Target, a bacterial UPF0033 domain-containing protein: MKADKTLDIKGQVCPYTFVRSKLAIEKMSLGEVLEIITDHRPASENVPKSMENEGQKVLKIEQTAEKEWRILVRKDREKKK

Starting antibody Fv: VH: QVQLQESGPGLVKPSETLSLTCTVSGFSMSDYLLHWVRQAPGKGLEWLGVINYLSQTVYNTPFTSRLTISVDTSKNQFSLKLSSVTAADTAVYYCARSLSDNLDHWGQGTLVTVSS VL: EIVLTQSPDFQSVTPKEKVTITCRASQSIGTNLHWYQQKPDQSPKLLIKHASTLESGIPSRFSGSGSGTDFTLTINSLEAEDAATYYCQQHDGKTLTFGQGTKLEIK

Predicted structure:
Amino acid sequence: MKADKTLDIKGQVCPYTFVRSKLAIEKMSLGEVLEIITDHRPASENVPKSMENEGQKVLKIEQTAEKEWRILVRKDREKKK
Amino acid sequence: QVQLQESGPGLVKPSETLSLTCTVSGFSMSDYLLHWVRQAPGKGLEWLGVINYLSQTVYNTPFTSRLTISVDTSKNQFSLKLSSVTAADTAVYYCARSLSDNLDHWGQGTLVTVSS
Amino acid sequence: EIVLTQSPDFQSVTPKEKVTITCRASQSIGTNLHWYQQKPDQSPKLLIKHASTLESGIPSRFSGSGSGTDFTLTINSLEAEDAATYYCQQHDGKTLTFGQGTKLEIK
């Protein structure tokens, strides 16, 4: 699955992993797919959950190496006011 | 509109716990990160740590053993506890917020003096 | 940890002149460098975010530039009210650090 934008947040920890992911997807157009790369295990669970709470659609969560995860999120909701 | 206000005792005895509360208004705690920063008299700014509305925290390395930051979203408050204080912990304490990487609003600060 | 080193520590300046303050990071931080102004007995105020973006309400005489490790805050025509201490700040996605500060005084 090809992403429209890639955000590499390796080396970062919660809560920053979600904040930076949220800001990245807010700049995208509806229907576009954000790829998020993290090496922080809590982020592999927390970022997807938080994205769905914000109304975006998590398409895939994949462990790509021992300490690396790939998260695909489709923008389904615009930022409110 | 956006306001952050520190409150708590201005005097703390050595070896005791410094405890402060920041009350926020004009924004949702779920949209921002919440920080504590301090400044010793005549010195520079020192970041202490950060918390989000889900209670996820990062503490500056020197403080990891003594610092606890907590949040209560129902009260629009977050707090600081710093244990085992010494005179070196005398400072003005600021709460501040960030959307991500920068601190766009700050409280007025409160001076805490550690003295016998 | 990323260390930010400001230069100079102190500068006595004349109104209307151009003032330049530098901030050097111990490793590359892209453009993730922010500037604050702190007037005596006041809280810090965000001036410039992401190296060069002026925060809303900040006079246009303030500008920022740089990327990687070397960053500059410029005041193109100094006003008396600009006497303050200036801090640079970075955030690497884990810890947040400030430079040691640069104090500007009016001659």
């Amino acid at each position: 699955m090809k992403a429209d934008k890639t955000l590499d947040i390796k080396g970062q920890v919660c809560p920053y992993t979600f904040v930076r992911s949220k800001l990245a997807i807010e700049k995208m157009s509806l229907g576009e797919v954000l790829e998020i790369i993290t090496d922080h295990r809590p982020a592999s669970e927390n970022v997807p959950k938080s994205m769905e709470n914000e109304g975006q659609k998590v398409l895939k969560i994949e462990q790509t190496a021992e300490k690396e995860w790939r998260i695909l999120v489709r923008k389904d909701r615009e930022k409110k006011k | 509109q956006v306001q952050l206000q520190e409150s708590g005792p201005g005097l703390v005895k050595p070896s005791e716990t410094l405890s402060l509360t920041c009350t926020v208004s004009g924004f949702s705690m779920s949209d921002y990160l919440l920080h504590w920063v301090r400044q010793a008299p005549g010195k520079g700014l020192e970041w202490l740590g950060v918390i989000n509305y889900l209670s996820q925290t990062v503490y500056n390395t020197p403080f990891t053993s003594r610092l606890t930051i907590s949040v209560d979203t129902s009260k629009n408050q977050f707090s600081l506890k710093l244990s085992s204080v010494t005179a070196a912990d005398t400072a003005v304490y600021y709460c501040a917020r960030s959307l991500s990487d920068n601190l766009d609003h700050w409280g007025q600060g409160t001076l805490v003096t550690v003295s016998s | 940890e990323i260390v930010l080193t400001q230069s100079p520590d102190f500068q006595s300046v004349t109104p209307k002149e151009k003032v330049t303050i530098t901030c050097r990071a111990s490793q590359s931080i892209g453009t993730n460098l922010h500037w604050y102004q702190q007037k005596p007995d006041q809280s810090p105020k965000l001036l410039i975010k992401h190296a060069s973006t002026l925060e809303s309400g900040i006079p246009s005489r303030f500008s920022g530039s740089g990327s990687g490790t070397d960053f500059t805050l410029t005041i193109n025509s100094l006003e008396a009210e600009d006497a303050a201490t200036y801090y640079c700040q970075q955030h690497d996605g884990k810890t947040l650090t400030f430079g040691q500060g640069t104090k500007l005084e009016i001659k």

The site spans a target loop around V13, a helical stretch from P15 to L23, and another from N46 to E54. Binder residues carry H: or L: for the heavy or light chain and are numbered sequentially along each; target residues have no prefix. Initially, H:L33, H:V50 and L:H91 gather around Y16, while H:D31 and H:D101 form salt bridges with K22 and R20, respectively.

No experiment backs these structures or outcomes; all are predictions. Each round edits the running best, at first the starting design, and its edits carry forward only if the variant scores above it.

## Round 1

What does H:Q56->K do, where the CDR-H2 glutamine only grazes C14, P15 and N46? The variant scores far below the running best. It has no reliable pose, and such faint original contacts do not explain the drop.

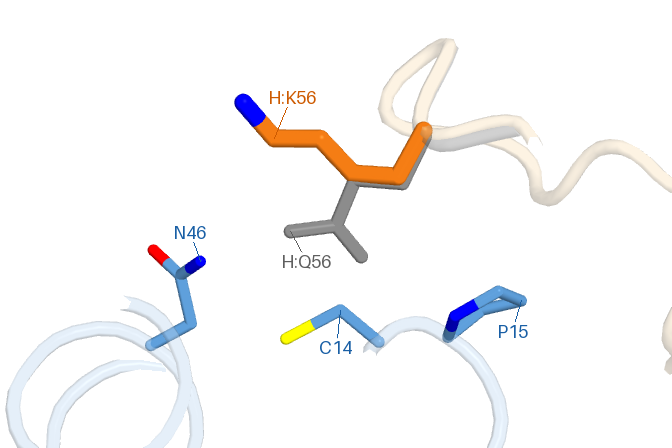
H:Q56->K overlaid on the earlier pose, with the old side chain gray, the new one orange and target residues C14, P15 and N46 blue. In every panel, a dashed line is a polar contact in that particular model; the text goes by what most predictions agree on, which may be fewer bonds.

## Round 2

How does H:L99->I/L:D92->Q fare, given that the leucine rests against L23 and the aspartate brushes Q12 and R20? The pair scores far below the running best, with an uncertain pose. Isoleucine branches nearer the backbone and may fit L23 poorly, but either edit could be responsible.

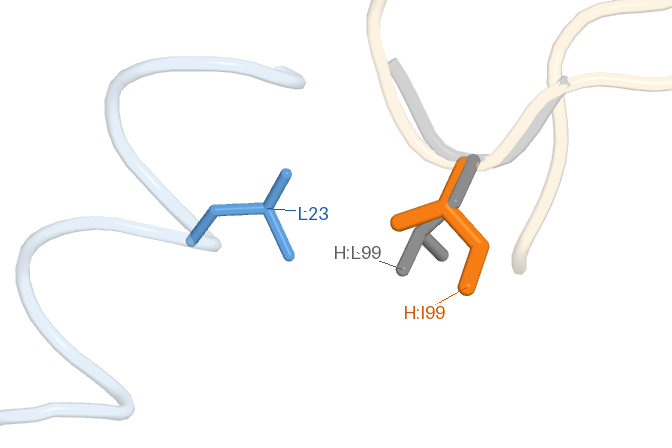
H:L99->I beside L23, overlaid on the earlier pose.

## Round 3

L:N32 skims R20, L:G93 hydrogen-bonds to V13 backbone to backbone, and L:K94 lies against V13. What follows from L:N32->W/L:G93->M/L:K94->T? This scores far below the running best and cannot be placed confidently. Replacing glycine might disturb the backbone pairing, though no edit is isolated.

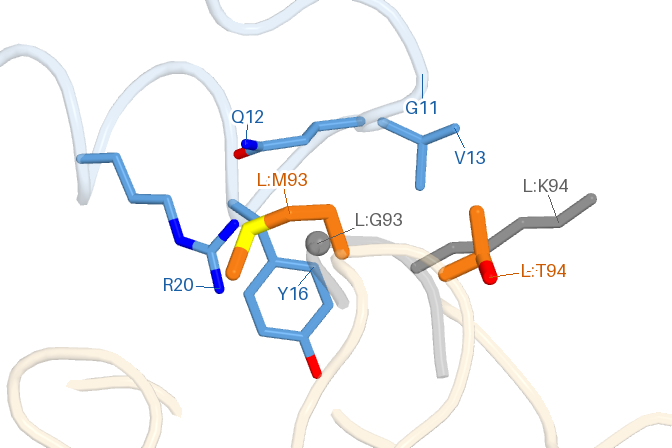
L:G93->M/L:K94->T on the earlier pose, with G11, Q12, V13, Y16 and R20.

## Round 4

What about H:L33->V/L:N32->D, where the leucine nestles against P15, Y16 and V19 and the asparagine hardly reaches R20? It scores below the running best. The pose is unresolved; the shorter valine may leave that hydrophobic patch underfilled.

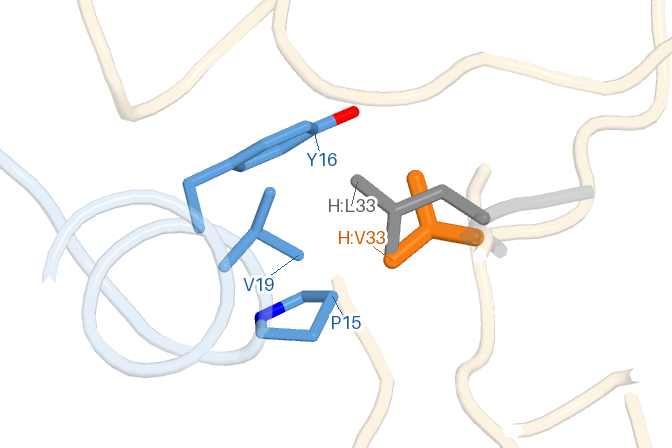
H:L33->V with P15, Y16 and V19.

## Round 5

H:D101 in CDR-H3 forms a salt bridge with R20, so what does lengthening it through H:D101->E do? The variant scores about level with the running best and is not kept. Glutamate retains the bridge and also leans on R20, suggesting that either acid serves.

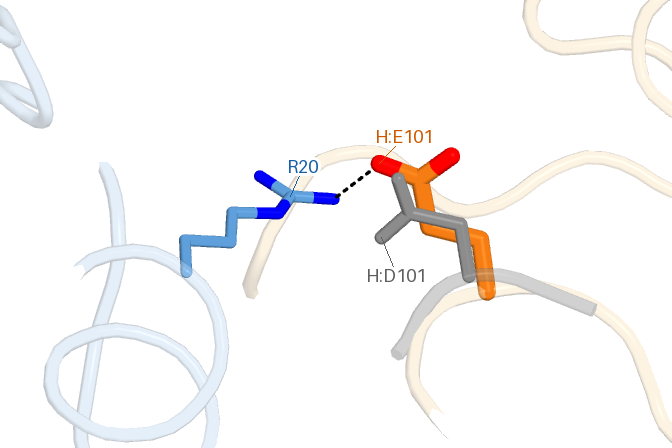
H:D101->E beside R20.

## Round 6

H:N52 sits against P15, H:V58 grazes V13 through Y16, and L:K94 contacts V13. Where does H:N52->Y/H:V58->I/L:K94->R land? It scores far below the running best, without a dependable pose. All three side chains grow, so crowding is one possibility.

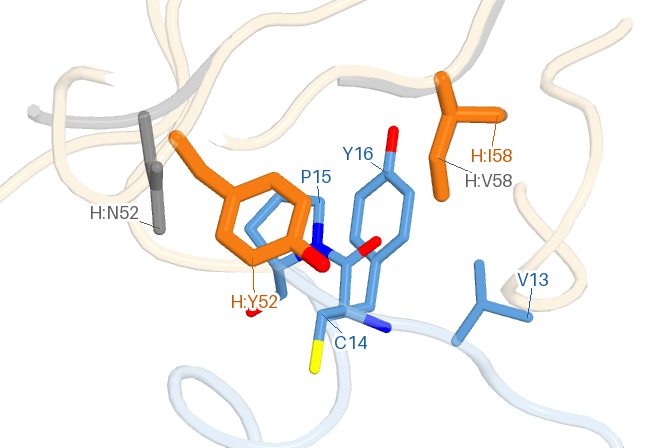
H:N52->Y/H:V58->I on the earlier pose, with V13, C14, P15 and Y16.

## Round 7

What happens with H:N52->Q alone, at that same contact with P15? The design scores below the running best. Its placement is uncertain, but since the amide is retained, the extra length probably fits less well.

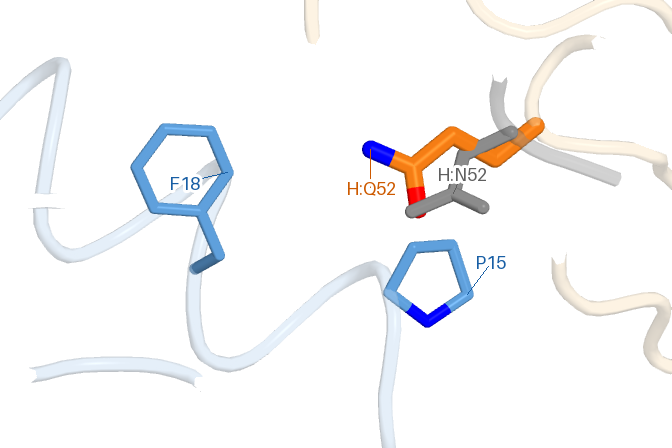
H:N52->Q with P15 and F18.

## Round 8

How does H:D101->E/L:D92->T do, changing both the salt-bridge partner of R20 and an aspartate lightly touching Q12 and R20? Together they score below the running best, and no clear pose emerges. The glutamate alone is neutral in round 5, which points to L:D92->T or to the combination.

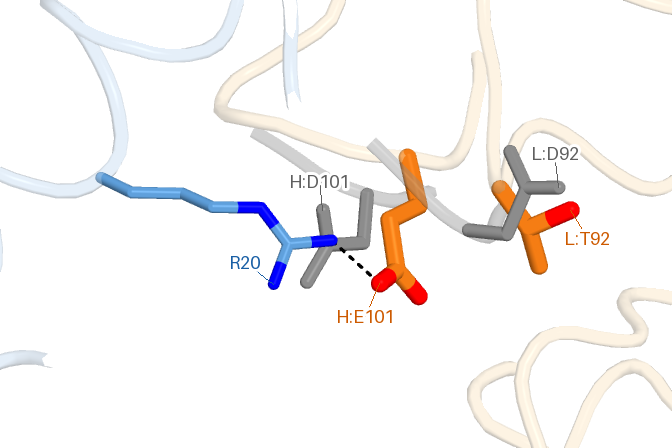
H:D101->E/L:D92->T around R20.

## Round 9

H:S30 brushes K22, H:L33 covers P15, Y16 and V19, and H:D101 pairs with R20. What comes of H:S30->P/H:L33->N/H:D101->N? The result scores below the running best, with no trustworthy pose. Losing a hydrophobic side chain or a charge could matter, as could proline's rigidity.

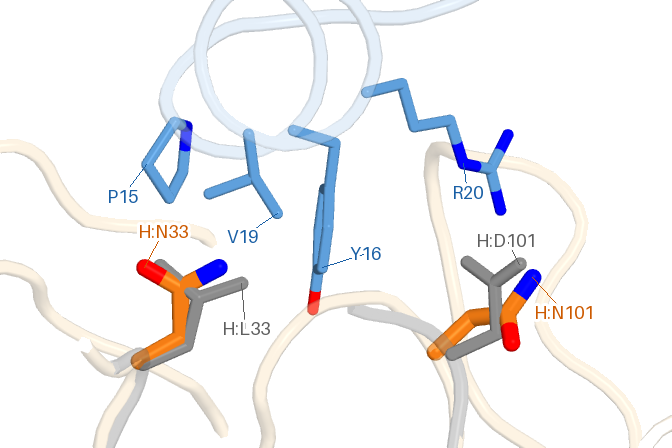
H:L33->N/H:D101->N on the earlier pose, with P15, Y16, V19 and R20.

## Round 10

What of H:S100->T/L:T95->P, where the serine skims Y16, V19, R20 and L23 and the light-chain threonine makes no lasting contact? This variant scores below the running best. Its pose is unsettled, and the contacts offer no explanation.

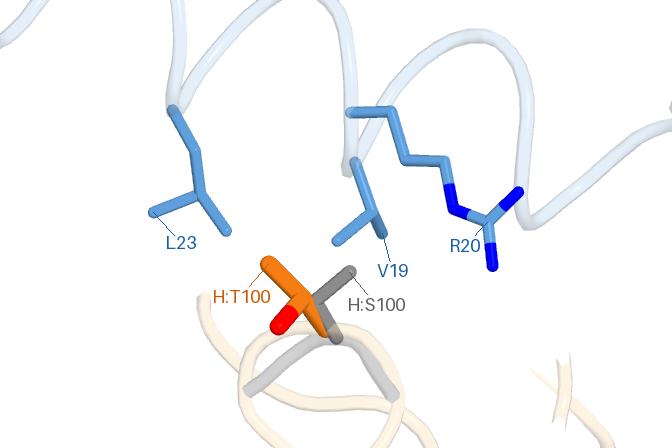
H:S100->T on the earlier pose, with V19, R20 and L23.

## Round 11

Both H:L33 and H:N52 touch P15, the leucine also meeting Y16 and V19. How does H:L33->I/H:N52->F compare? It scores below the running best and lacks a reliable pose. Both replacements are hydrophobic, so shape may be the difficulty.

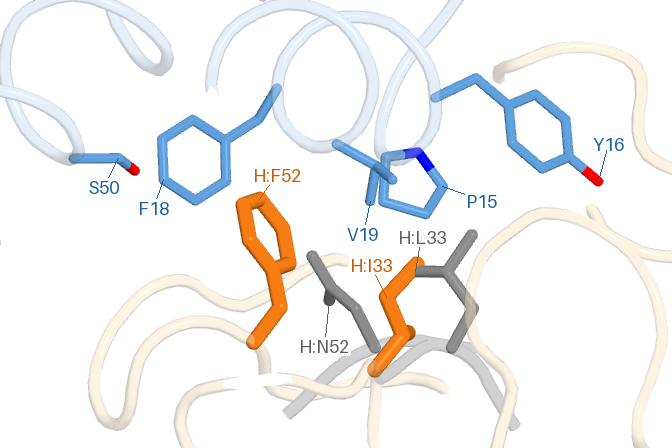
H:L33->I/H:N52->F with P15, Y16, F18, V19 and S50.

## Round 12

What does L:D92->G do, removing a side chain at the fringe of Q12 and R20? The edit scores below the running best, leaving the pose in doubt. Every replacement of this aspartate accompanies a drop, perhaps because it supports CDR-L3 or complements the charge of R20.

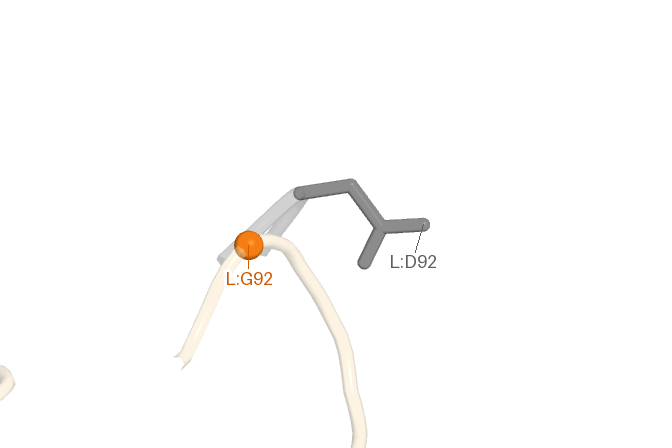
L:D92->G, with no target residue near enough to draw.

## Round 13

L:H91 rests on Y16, hydrogen-bonds to Y16 and R20, and also makes a backbone hydrogen bond with R20. What is the effect of L:H91->N? It scores far above the running best and takes its place.

Asparagine keeps the Y16 packing and the backbone bond while giving up the other hydrogen bonds. Elsewhere, H:Q56 settles against P15 and H:V58 against V13. The smaller side chain may let CDR-H2 seat more closely, outweighing the lost bonds.

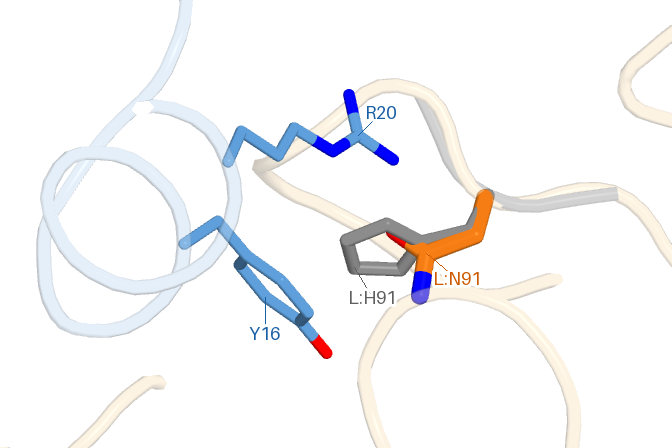
L:H91->N with Y16 and R20.

## Round 14

In CDR-H2, H:N52 meets P15, H:L54 just reaches S50, and H:V58 now lies on V13. Where does H:N52->D/H:L54->Y/H:V58->T stand? Scoring above the round 13 design, it becomes the running best.

Aspartate stays on P15. Tyrosine spreads over F18, S50 and N53 and hydrogen-bonds to E54, while threonine keeps V13 and hydrogen-bonds to the C14 backbone. K22 takes a backbone hydrogen bond from H:S30 and a salt bridge from H:D31, and H:Q56 bonds to N46. The ring and hydroxyls plausibly help by combining packing with polar contacts, though the credit cannot be divided.

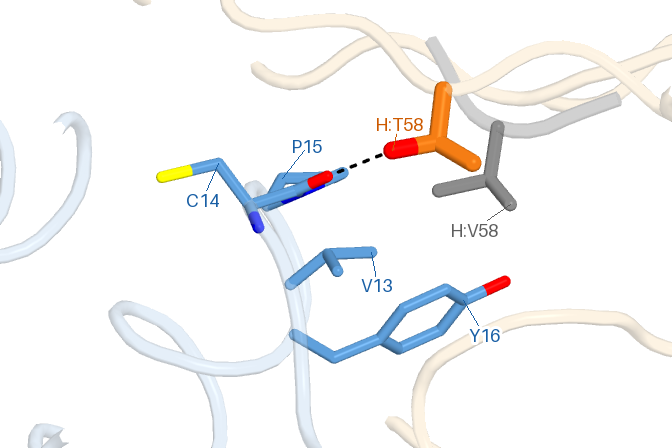
H:V58->T with V13, C14, P15 and Y16.

## Round 15

H:Y54 engages F18, S50, N53 and E54, H:T57 grazes C14 and P15, and H:S100 skims Y16, V19, R20 and L23. What does H:Y54->L/H:T57->S/H:S100->G bring? The trio scores below the running best. Leucine packs only against S50, serine still grazes C14 and P15, and glycine merely brushes L23. Although H:Y53 picks up a hydrogen bond to E54, the lost aromatic coverage is a likely cost.

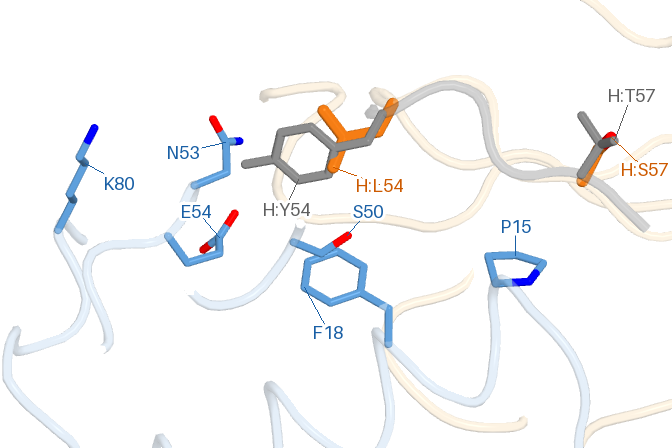
H:Y54->L/H:T57->S with P15, F18, S50, N53, E54 and K80.

## Round 16

How does H:S30->R/H:S100->I fare, when the first serine makes a backbone hydrogen bond with K22 and the second lightly touches Y16, V19, R20 and L23? It scores above the running best, and both edits carry forward.

Arginine preserves the K22 bond and lies against E54 in a salt bridge, while isoleucine presses on R20 and L23. L:N91 trades its backbone bond with R20 for a hydrogen bond to Y16. Charge pairing, fuller packing or both may account for the gain.

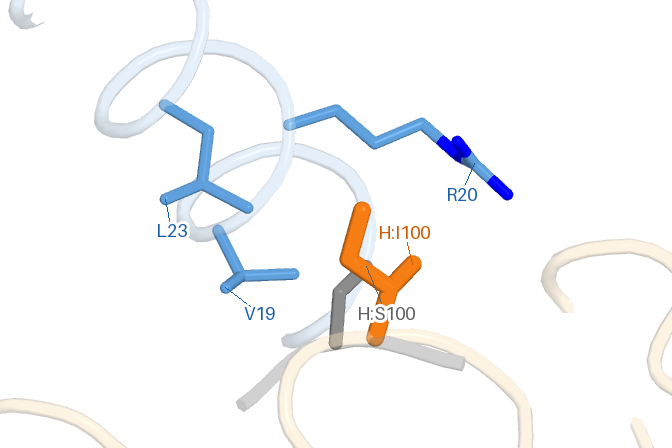
H:S100->I with V19, R20 and L23.

## Round 17

H:D31 now forms salt bridges with K22 and K79, so what happens with H:D31->T? The variant scores about even with the running best, which stays. Threonine scarcely contacts either lysine, suggesting that these bridges add little net benefit, as is common for charge pairs exposed to water.

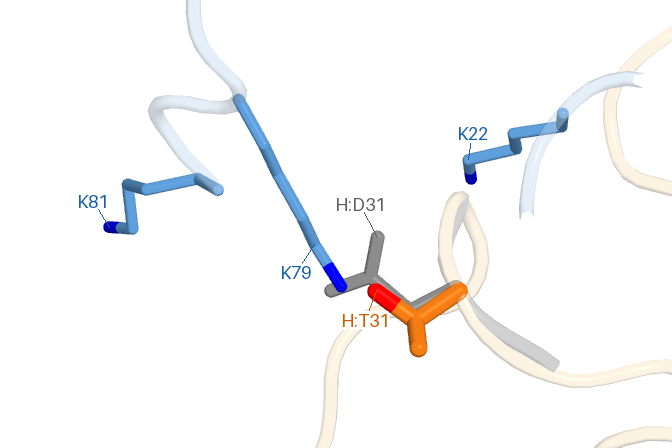
H:D31->T with K22, K79 and K81.

## Round 18

What results from H:R30->E/H:D52->V, where the arginine engages K22 and E54 and the aspartate rests on P15? This pair scores below the running best.

Glutamate keeps only the backbone bond with K22, and valine touches P15 and F18. H:Y53 gains a hydrogen bond to E54 and H:Q56 switches from N46 to S50, while H:D31 loses its bridge to K22 and H:L99 its packing against L23. Repulsion from E54 is a plausible cause, but valine may contribute.

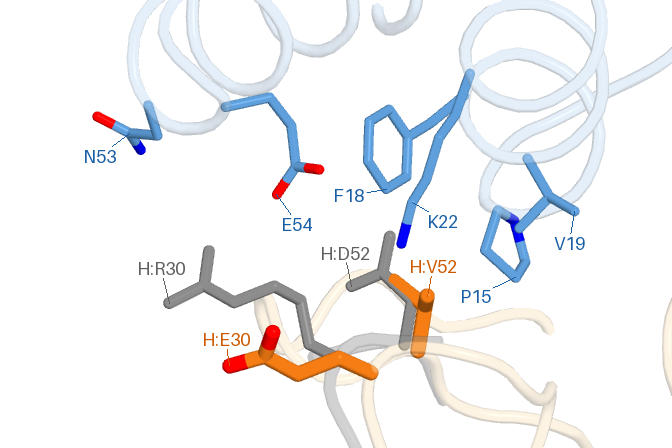
H:R30->E/H:D52->V with P15, F18, V19, K22, N53 and E54.

## What does this target want?

The overall best is the round 16 design, which scores far above the start and has a confidently predicted interface. It carries H:S30->R/H:N52->D/H:L54->Y/H:V58->T/H:S100->I/L:H91->N.

Its sequence: VH: QVQLQESGPGLVKPSETLSLTCTVSGFSMRDYLLHWVRQAPGKGLEWLGVIDYYSQTTYNTPFTSRLTISVDTSKNQFSLKLSSVTAADTAVYYCARSLIDNLDHWGQGTLVTVSS VL: EIVLTQSPDFQSVTPKEKVTITCRASQSIGTNLHWYQQKPDQSPKLLIKHASTLESGIPSRFSGSGSGTDFTLTINSLEAEDAATYYCQQNDGKTLTFGQGTKLEIK

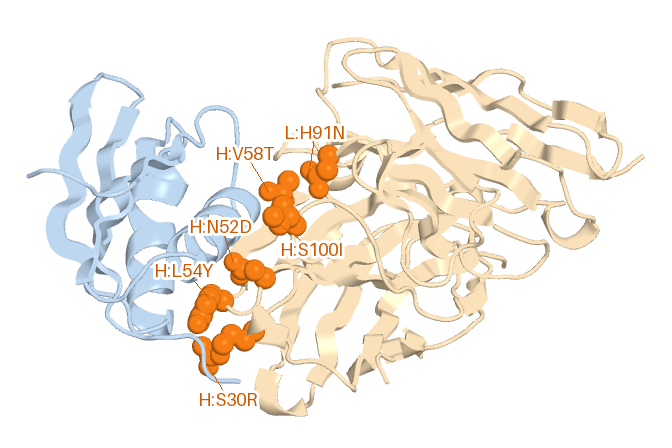
The final complex, with the target pale blue, the binder pale orange and side chains that differ from the start as orange spheres.

The predictions favor a close fit around P15 and Y16, built from hydrophobic H:L33 and H:V50 and a compact, polar L:N91, the only gain traced to a single edit. Along the same helix, they favor aliphatic H:L99 and H:I100 against L23, and an acid of either length at H:101 facing R20.

Toward E54, the preferred designs offer an aromatic hydrogen-bonding residue, H:Y54, and a positive charge, H:R30, though each arrives with other edits. The V13 loop is held by the small H:T58 with its hydroxyl, the backbone of L:G93 and the packing of L:K94. The charge on H:D31 appears dispensable.

In the starting background, the predictions disfavor lysine at H:56, where glutamine eventually bonds to N46, as well as glutamine at H:52 and glycine at L:92. Less directly, combined edits argue against aromatic bulk at H:52, replacing H:L33, trimming H:Y54 and placing an acid at H:30.